Designing a minibinder against a bacterial cupin domain

The surface our binder covers is a patch of strands and loops, with phenylalanines, methionines and prolines among charged side chains and an acidic tail alongside. It belongs to a bacterial (S)-ureidoglycine aminohydrolase cupin domain-containing protein.

Target sequence: MSDDKTIPHFNVNTTHYDPLPEFDGGQAVLYRSADGKRLAGSFKEKGTHKMKMPFDEFIYLIAGGCTITVEGGEKVVLGAGDACYLREGQVVTFEMTDDFHDVTVLISDQAFNHVPEDH

Starting binder, 85 residues: VSEELREALRRKLENRKIYYKMLLEVLEPGEVYDAPISFPGAEELSKEELEELAREFVERNGLPPMEVEAFIDEDGNVRIRFRRV

Co-folded model of the target and the binder:
């Protein structure tokens, strides 16, 4: 079925989460655009990770909390119901609680490969 | 035999590339990232084979210079440690 004929959807409480070992968690991909420039999904992550953003990321927290620090810049503390927007190229540190759970959209001008973890 | 597992590791690294680049490109000299490696048979690759293929991955993707060390963690899982030079 072509992309313009569907409405991808899931329930974050019942959908399947694939392993996300790099962030000690799980990922549920809802949608990938055909051009590889957009992805929507839900992530469960924990721990503290420094990273360089390879895409923009809109984040809405369903549960848990995190502290996000931009290198040389702002530090924000988020809990359930909060949202933020990270931009490609930002260097950030995420400090996440063990129950961190979000819904997110990833966007880039460059196609990015995102493949679920194999078992 | 070993070639099948070597190719499986190459594919695993390539499939996870966006995460590895995200986490490795920010390392300052001396900092490390311990990458979990999970696929059927990963534990059958030797330490040397794991490290060789990880170095190949670093070079192929233009990542900063890294020292690599493969090991088995406390839970019995294969890991590759990347240390920024």

Every structure and binding outcome here is computed, not measured. The binder meets the target mainly through its first helix, where mutations lie unless placed elsewhere. Each round mutates the incumbent, the best design so far, and only an improvement is carried forward.

Round 1 changes glutamate 31 to asparagine in the binder's first strand, where the glutamate only grazes target Lys50. Predicted affinity stays about the same. Asn31 makes no lasting contact, suggesting that this peripheral charge contributes little.

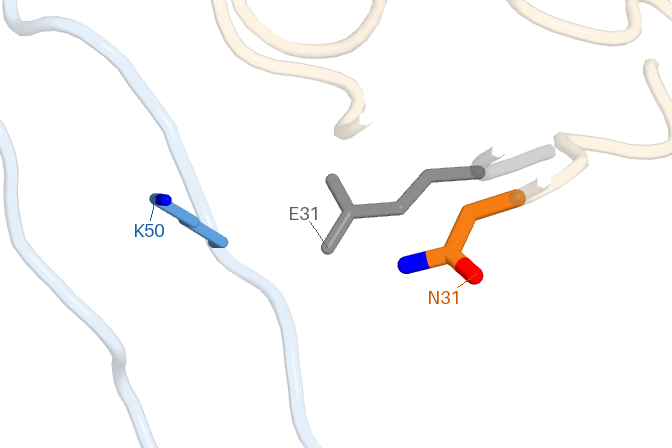
Glutamate 31 (gray) to asparagine (orange), with target Lys50 (blue). In every panel, a dashed line is a polar contact in that particular model; a bond that most other predictions lack is treated as absent in the text.

Round 2 changes arginine 16 to glutamine. The arginine forms salt bridges with target Glu22 and Glu117 and hydrogen-bonds to the Val115 backbone. The variant is predicted to roughly match the incumbent. Gln16 hydrogen-bonds to target Glu22, and binder Lys12 switches its salt bridge there, perhaps compensating for the missing charge.

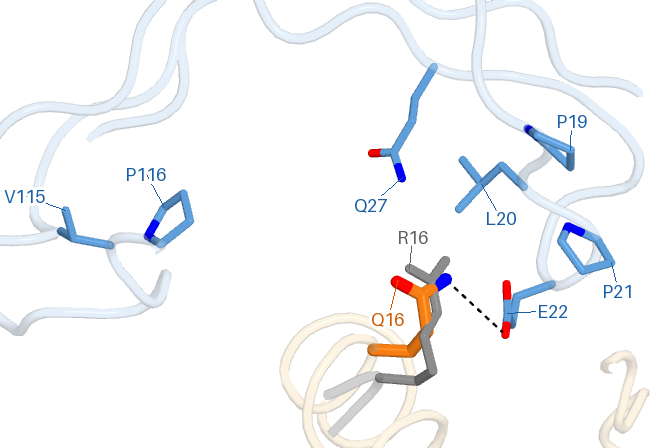
Arginine 16 to glutamine, with target Glu22 and Val115.

Round 3 changes valine 26 to tyrosine. The valine nestles against target Lys50, Met51, Lys52 and Val91. We expect this binder to bind worse. Of those partners, Tyr26 keeps only Lys52, probably because its ring is too large for the site.

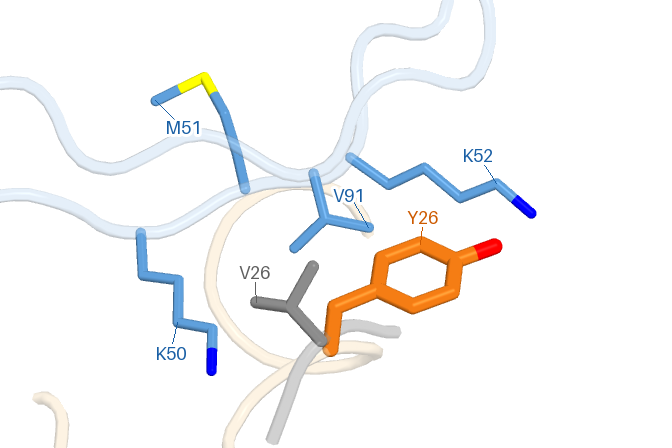
Valine 26 to tyrosine, with target Lys50, Met51, Lys52 and Val91.

Round 4 changes leucine 23 to valine and valine 26 to leucine. Leu23 rests on target Glu22 and Phe23, a helical turn from Val26. Predicted affinity falls sharply, and no reliable bound arrangement emerges. Both positions remain hydrophobic, so shape probably matters, though we cannot say at which.

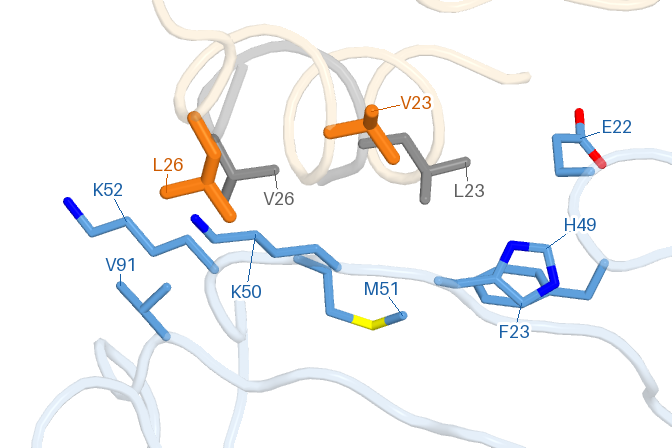
Leucine 23 to valine and valine 26 to leucine, with target Phe23, Met51 and Val91.

Round 5 changes asparagine 15, which touches target Val115, to glutamate. In the prediction, the binder performs much like the incumbent. Glu15 reaches target Pro116 and His119, while the binder's salt bridges to target Glu117 disappear. Gains and losses along the tail may cancel.

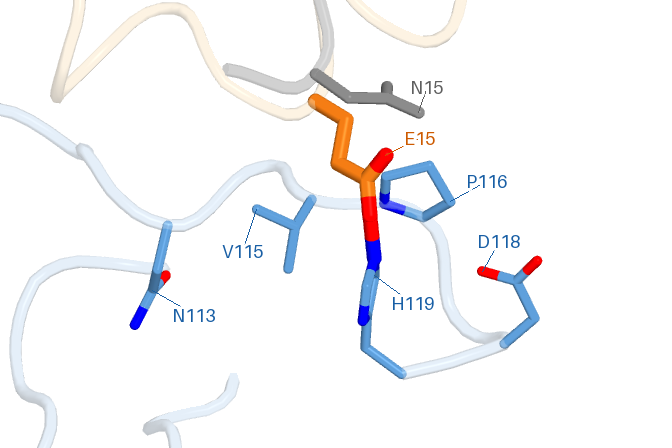
Asparagine 15 to glutamate, with target Val115, Pro116 and His119.

Round 6 changes lysine 12 to tyrosine and methionine 22 to glutamate. Lys12 pairs with target Glu117, while Met22 lies among target Phe23, Met51, Pro54 and Phe55. Binding is expected to be far weaker, and the binder cannot be placed with confidence. Burying a charge among nonpolar groups is a likely cost, but the mutations are not separated.

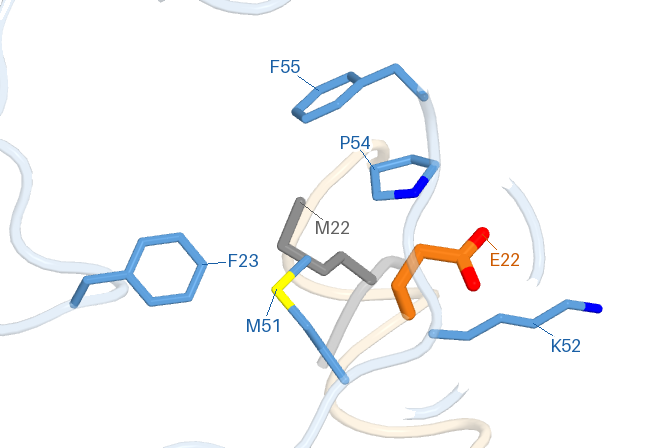
Methionine 22 to glutamate, with target Phe23, Met51, Pro54 and Phe55.

Round 7 changes valine 26, seated against target Met51 and its neighbours, to glutamine. Computed affinity drops steeply, with no convincing complex. This single mutation suggests that a longer, polar side chain is a poor substitute for compact hydrophobic packing here.

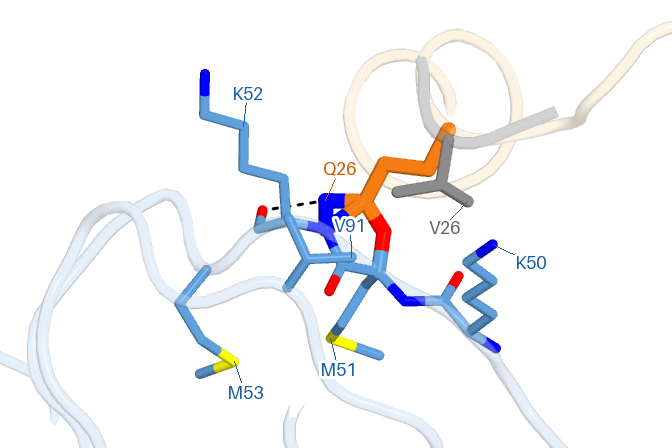
Valine 26 to glutamine, with target Lys50, Met51, Lys52 and Val91.

Round 8 changes isoleucine 18 to threonine and phenylalanine 39 to histidine. Ile18 contacts target Pro54, Phe55 and Phe112; Phe39, in a binder loop, has no stable partner. The modelled binder about equals the incumbent. Thr18 keeps target Pro54 and hydrogen-bonds to the Asn113 backbone, possibly offsetting lost packing. His39 stays unengaged.

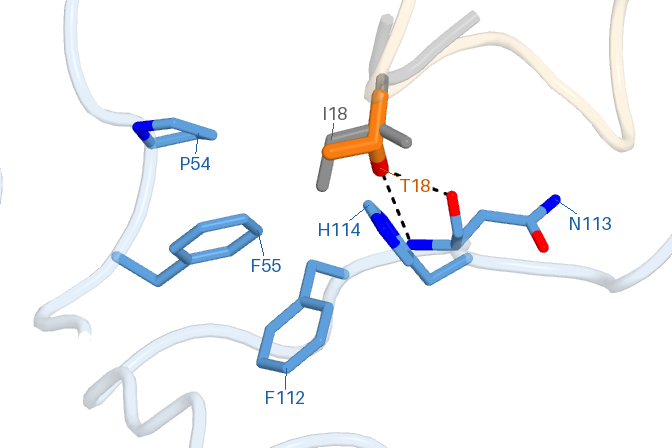
Isoleucine 18 to threonine, with target Pro54, Phe55, Phe112 and Asn113.

Round 9 changes arginine 16 to alanine and tyrosine 19 to histidine. Arg16 bridges target Glu22 and Glu117. Tyr19 lies against target Leu20, Glu22 and Phe23 and hydrogen-bonds to Gln27 and His114. We expect much poorer binding, and no dependable pose appears. Disturbing neighbouring anchors together may be responsible; neither mutation can be blamed alone.

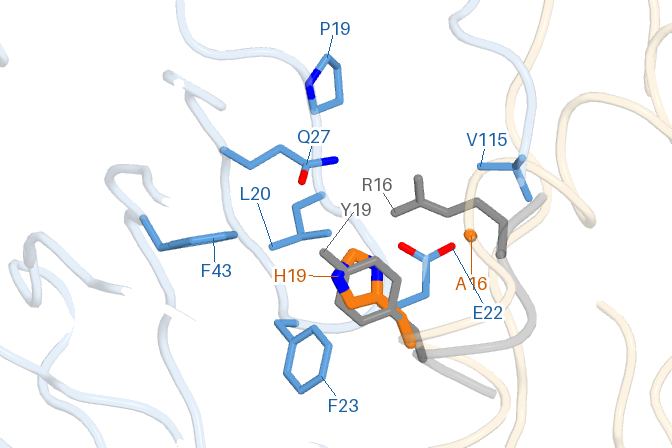
Arginine 16 to alanine and tyrosine 19 to histidine, with target Leu20, Glu22, Phe23 and Gln27.

Round 10 changes arginine 16, the partner of those same glutamates, to lysine. Predicted affinity is essentially unchanged. Lys16 retains both salt bridges, so arginine's particular shape seems dispensable.

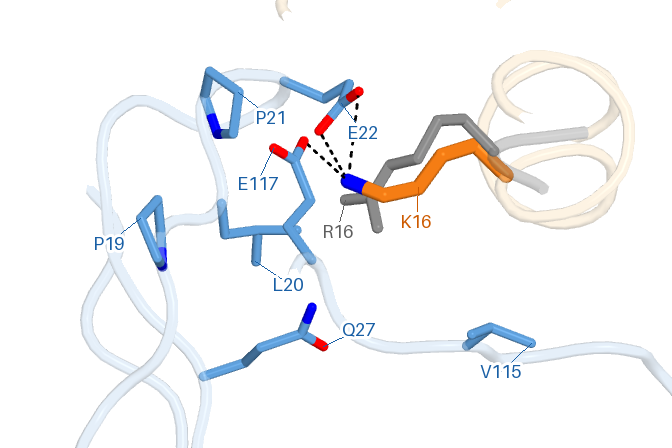
Arginine 16 to lysine, with target Glu22 and Glu117.

Round 11 changes leucine 23, on target Glu22 and Phe23, to isoleucine. The binder is computed to be about level with the incumbent. Ile23 keeps only Phe23, probably the more useful partner for a hydrophobic side chain.

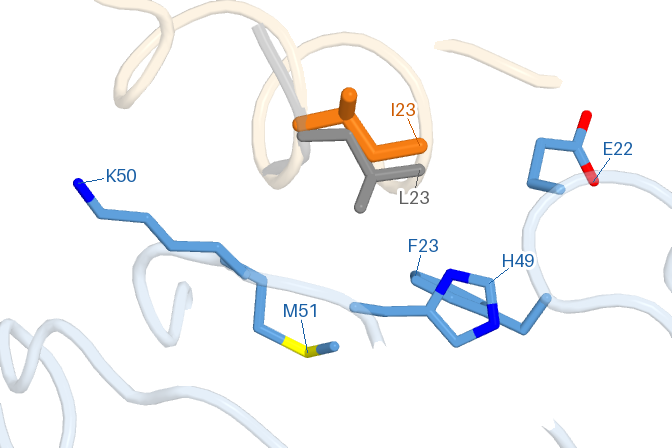
Leucine 23 to isoleucine, with target Glu22 and Phe23.

Round 12 changes tyrosine 20 to isoleucine and lysine 21 to methionine. Tyr20 just brushes target Glu22, and Lys21 has no persistent contact. The variant is expected to bind better and becomes the incumbent. The new side chains touch the target no more than the old, although binder Glu25 gains target Lys52 and binder Met22 loses target Phe55. These contacts do not explain the gain.

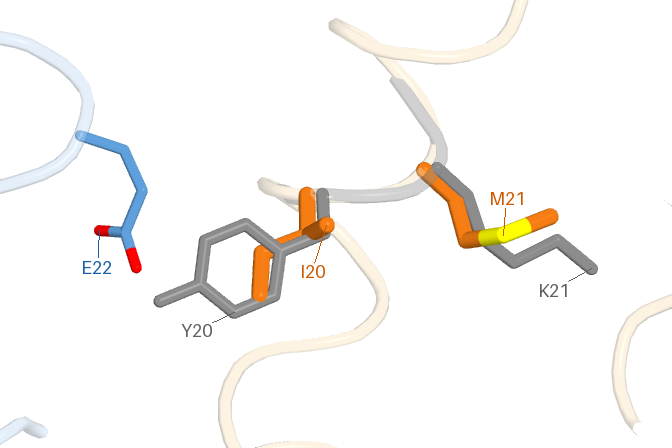
Tyrosine 20 to isoleucine and lysine 21 to methionine, with target Glu22.

Round 13 changes lysine 12 to glutamine and glutamate 28 to lysine. Lys12 pairs with target Glu117; Glu28, in a binder loop, sits near the similarly charged target Glu71. Modelled affinity goes far down. The binder shifts, Gln12 finds no steady partner, and Lys28 approaches target Lys50. Binder Arg16 also loses its bridge to Glu117. The pair may sacrifice attraction while merely exchanging one repulsion for another.

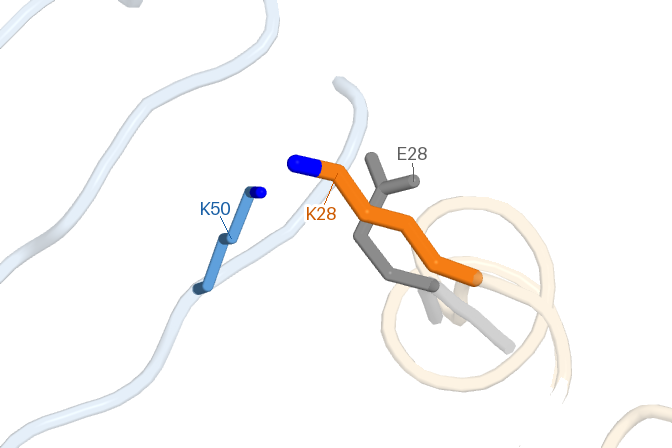
Glutamate 28 to lysine, with target Lys50.

Round 14 changes tyrosine 19 to glycine and tyrosine 33 to arginine. Tyr19 fills the site by target Leu20 and Phe23; Tyr33, on the binder's first strand, skims target Glu22. The variant is predicted to fall far short of the incumbent. Arg33 hydrogen-bonds to target His49 and the Glu22 backbone, but Gly19 holds nothing. Losing the ring and loosening the helix could explain this, though glycine is not tested alone.

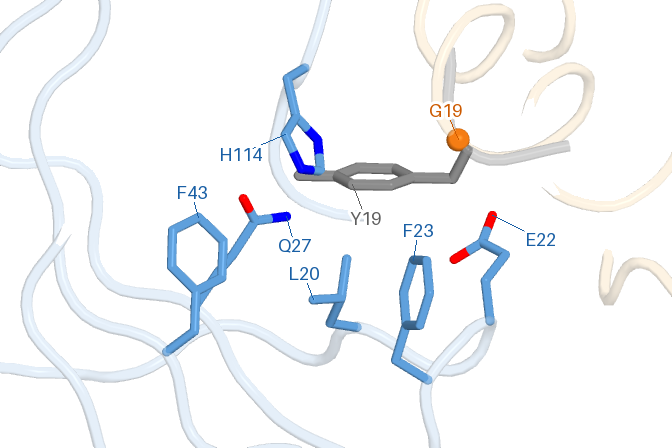
Tyrosine 19 to glycine, with target Leu20, Phe23, Gln27 and His114.

Round 15 changes methionine 22 to aspartate and leucine 23 to threonine. Both original residues touch target Phe23, and Met22 also meets target Met51 and Pro54. We expect far weaker binding, and no trustworthy complex results. Short polar groups probably cover this oily patch poorly.

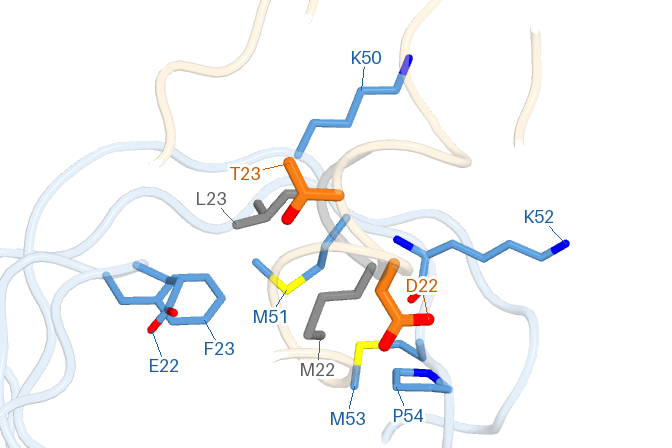
Methionine 22 to aspartate and leucine 23 to threonine, overlaid on the incumbent's pose, with target Phe23, Met51 and Pro54.

Round 16 changes tyrosine 19, hydrogen-bonded to target Gln27 and His114, to histidine. Predicted affinity goes up, and the mutation is kept. The binder shifts, and His19 retains target Leu20, Glu22 and Phe23 while reaching Phe43 and hydrogen-bonding to Glu45. The smaller ring may permit a better fit. Context evidently matters: unlike in round 9, the binder has Arg16, Ile20 and Met21.

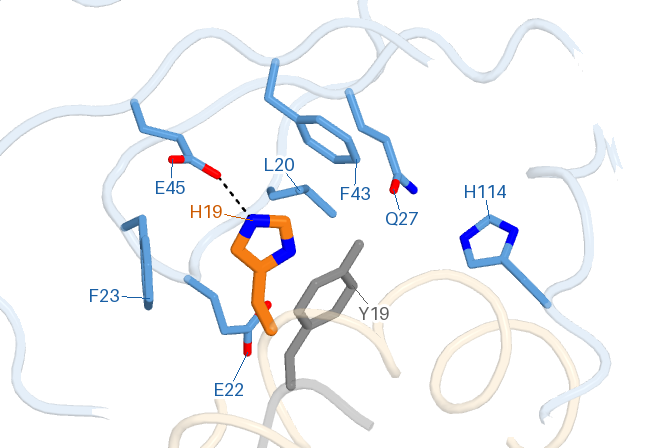
Tyrosine 19 to histidine, with target Leu20, Phe23, Phe43 and Glu45.

Round 17 changes lysine 17 to leucine and glutamate 25 to serine. Lys17 now hydrogen-bonds to the target's Phe112 backbone and touches His114, while Glu25 leans on target Lys52. The binder is predicted to trail the incumbent by a wide margin, and its placement is uncertain. Leucine's side chain cannot hydrogen-bond and serine has less reach; either could contribute.

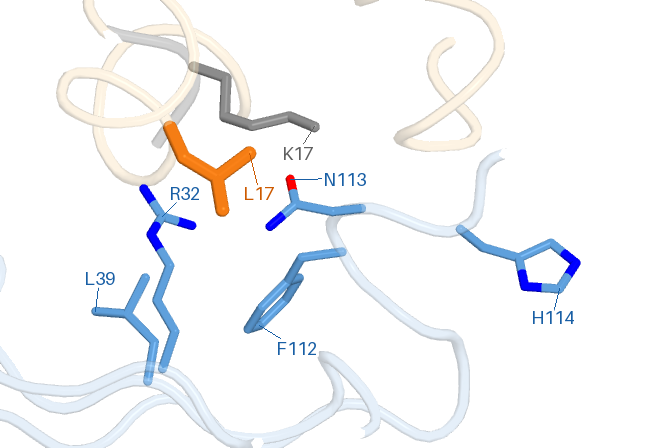
Lysine 17 to leucine, with target Phe112, Asn113 and His114.

Round 18 changes lysine 17, against target Phe112 and His114, to glutamine. We expect better binding, and the mutation is kept. Gln17 hydrogen-bonds to the backbone of target Asn113 and His114, and binder Arg11 gains contacts with target Val115 and Pro116. An amide both donates and accepts hydrogen bonds, which probably suits this loop.

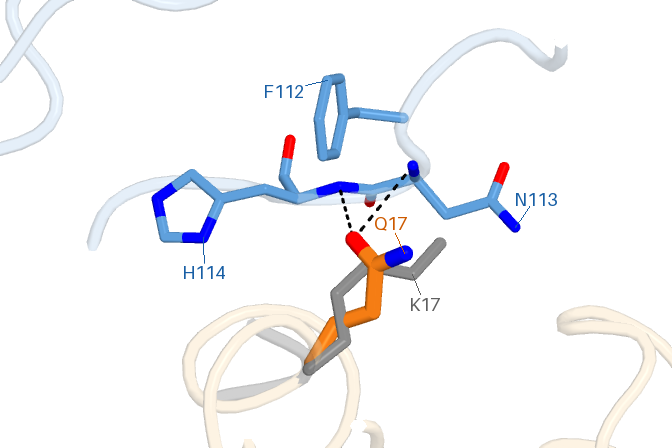
Lysine 17 to glutamine, with target Phe112, Asn113 and His114.

The best design therefore carries Gln17, His19, Ile20 and Met21. It is predicted to bind far better than the starting design, with a confidently modelled interface.

Final sequence: VSEELREALRRKLENRQIHIMMLLEVLEPGEVYDAPISFPGAEELSKEELEELAREFVERNGLPPMEVEAFIDEDGNVRIRFRRV

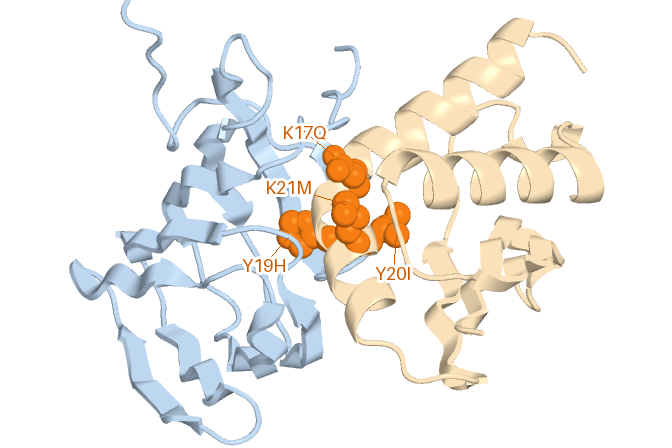
The final complex, with the target pale blue, the binder pale orange and the mutated side chains as orange spheres.

The predictions favor a helix with a hydrophobic centre. On the binder, that means methionine at 22 against target Met51 and Pro54, leucine or isoleucine at 23 against target Phe23, and compact valine at 26. Histidine at 19, reaching target Phe43 and Glu45, is favored in the company of Arg16, Ile20 and Met21, the last two supported only as a pair.

Around that centre, they favor polar partners for the target's loops: glutamine at 17 for backbone hydrogen bonds, arginine at 16 for target Glu22 (lysine or glutamine also serves in the starting design), and probably lysine at 12 for target Glu117. They argue against bulky or polar residues at 26. On the weaker evidence of paired mutations, they also discourage acids at 22, glycine at 19, leucine at 17 and a positive charge at 28.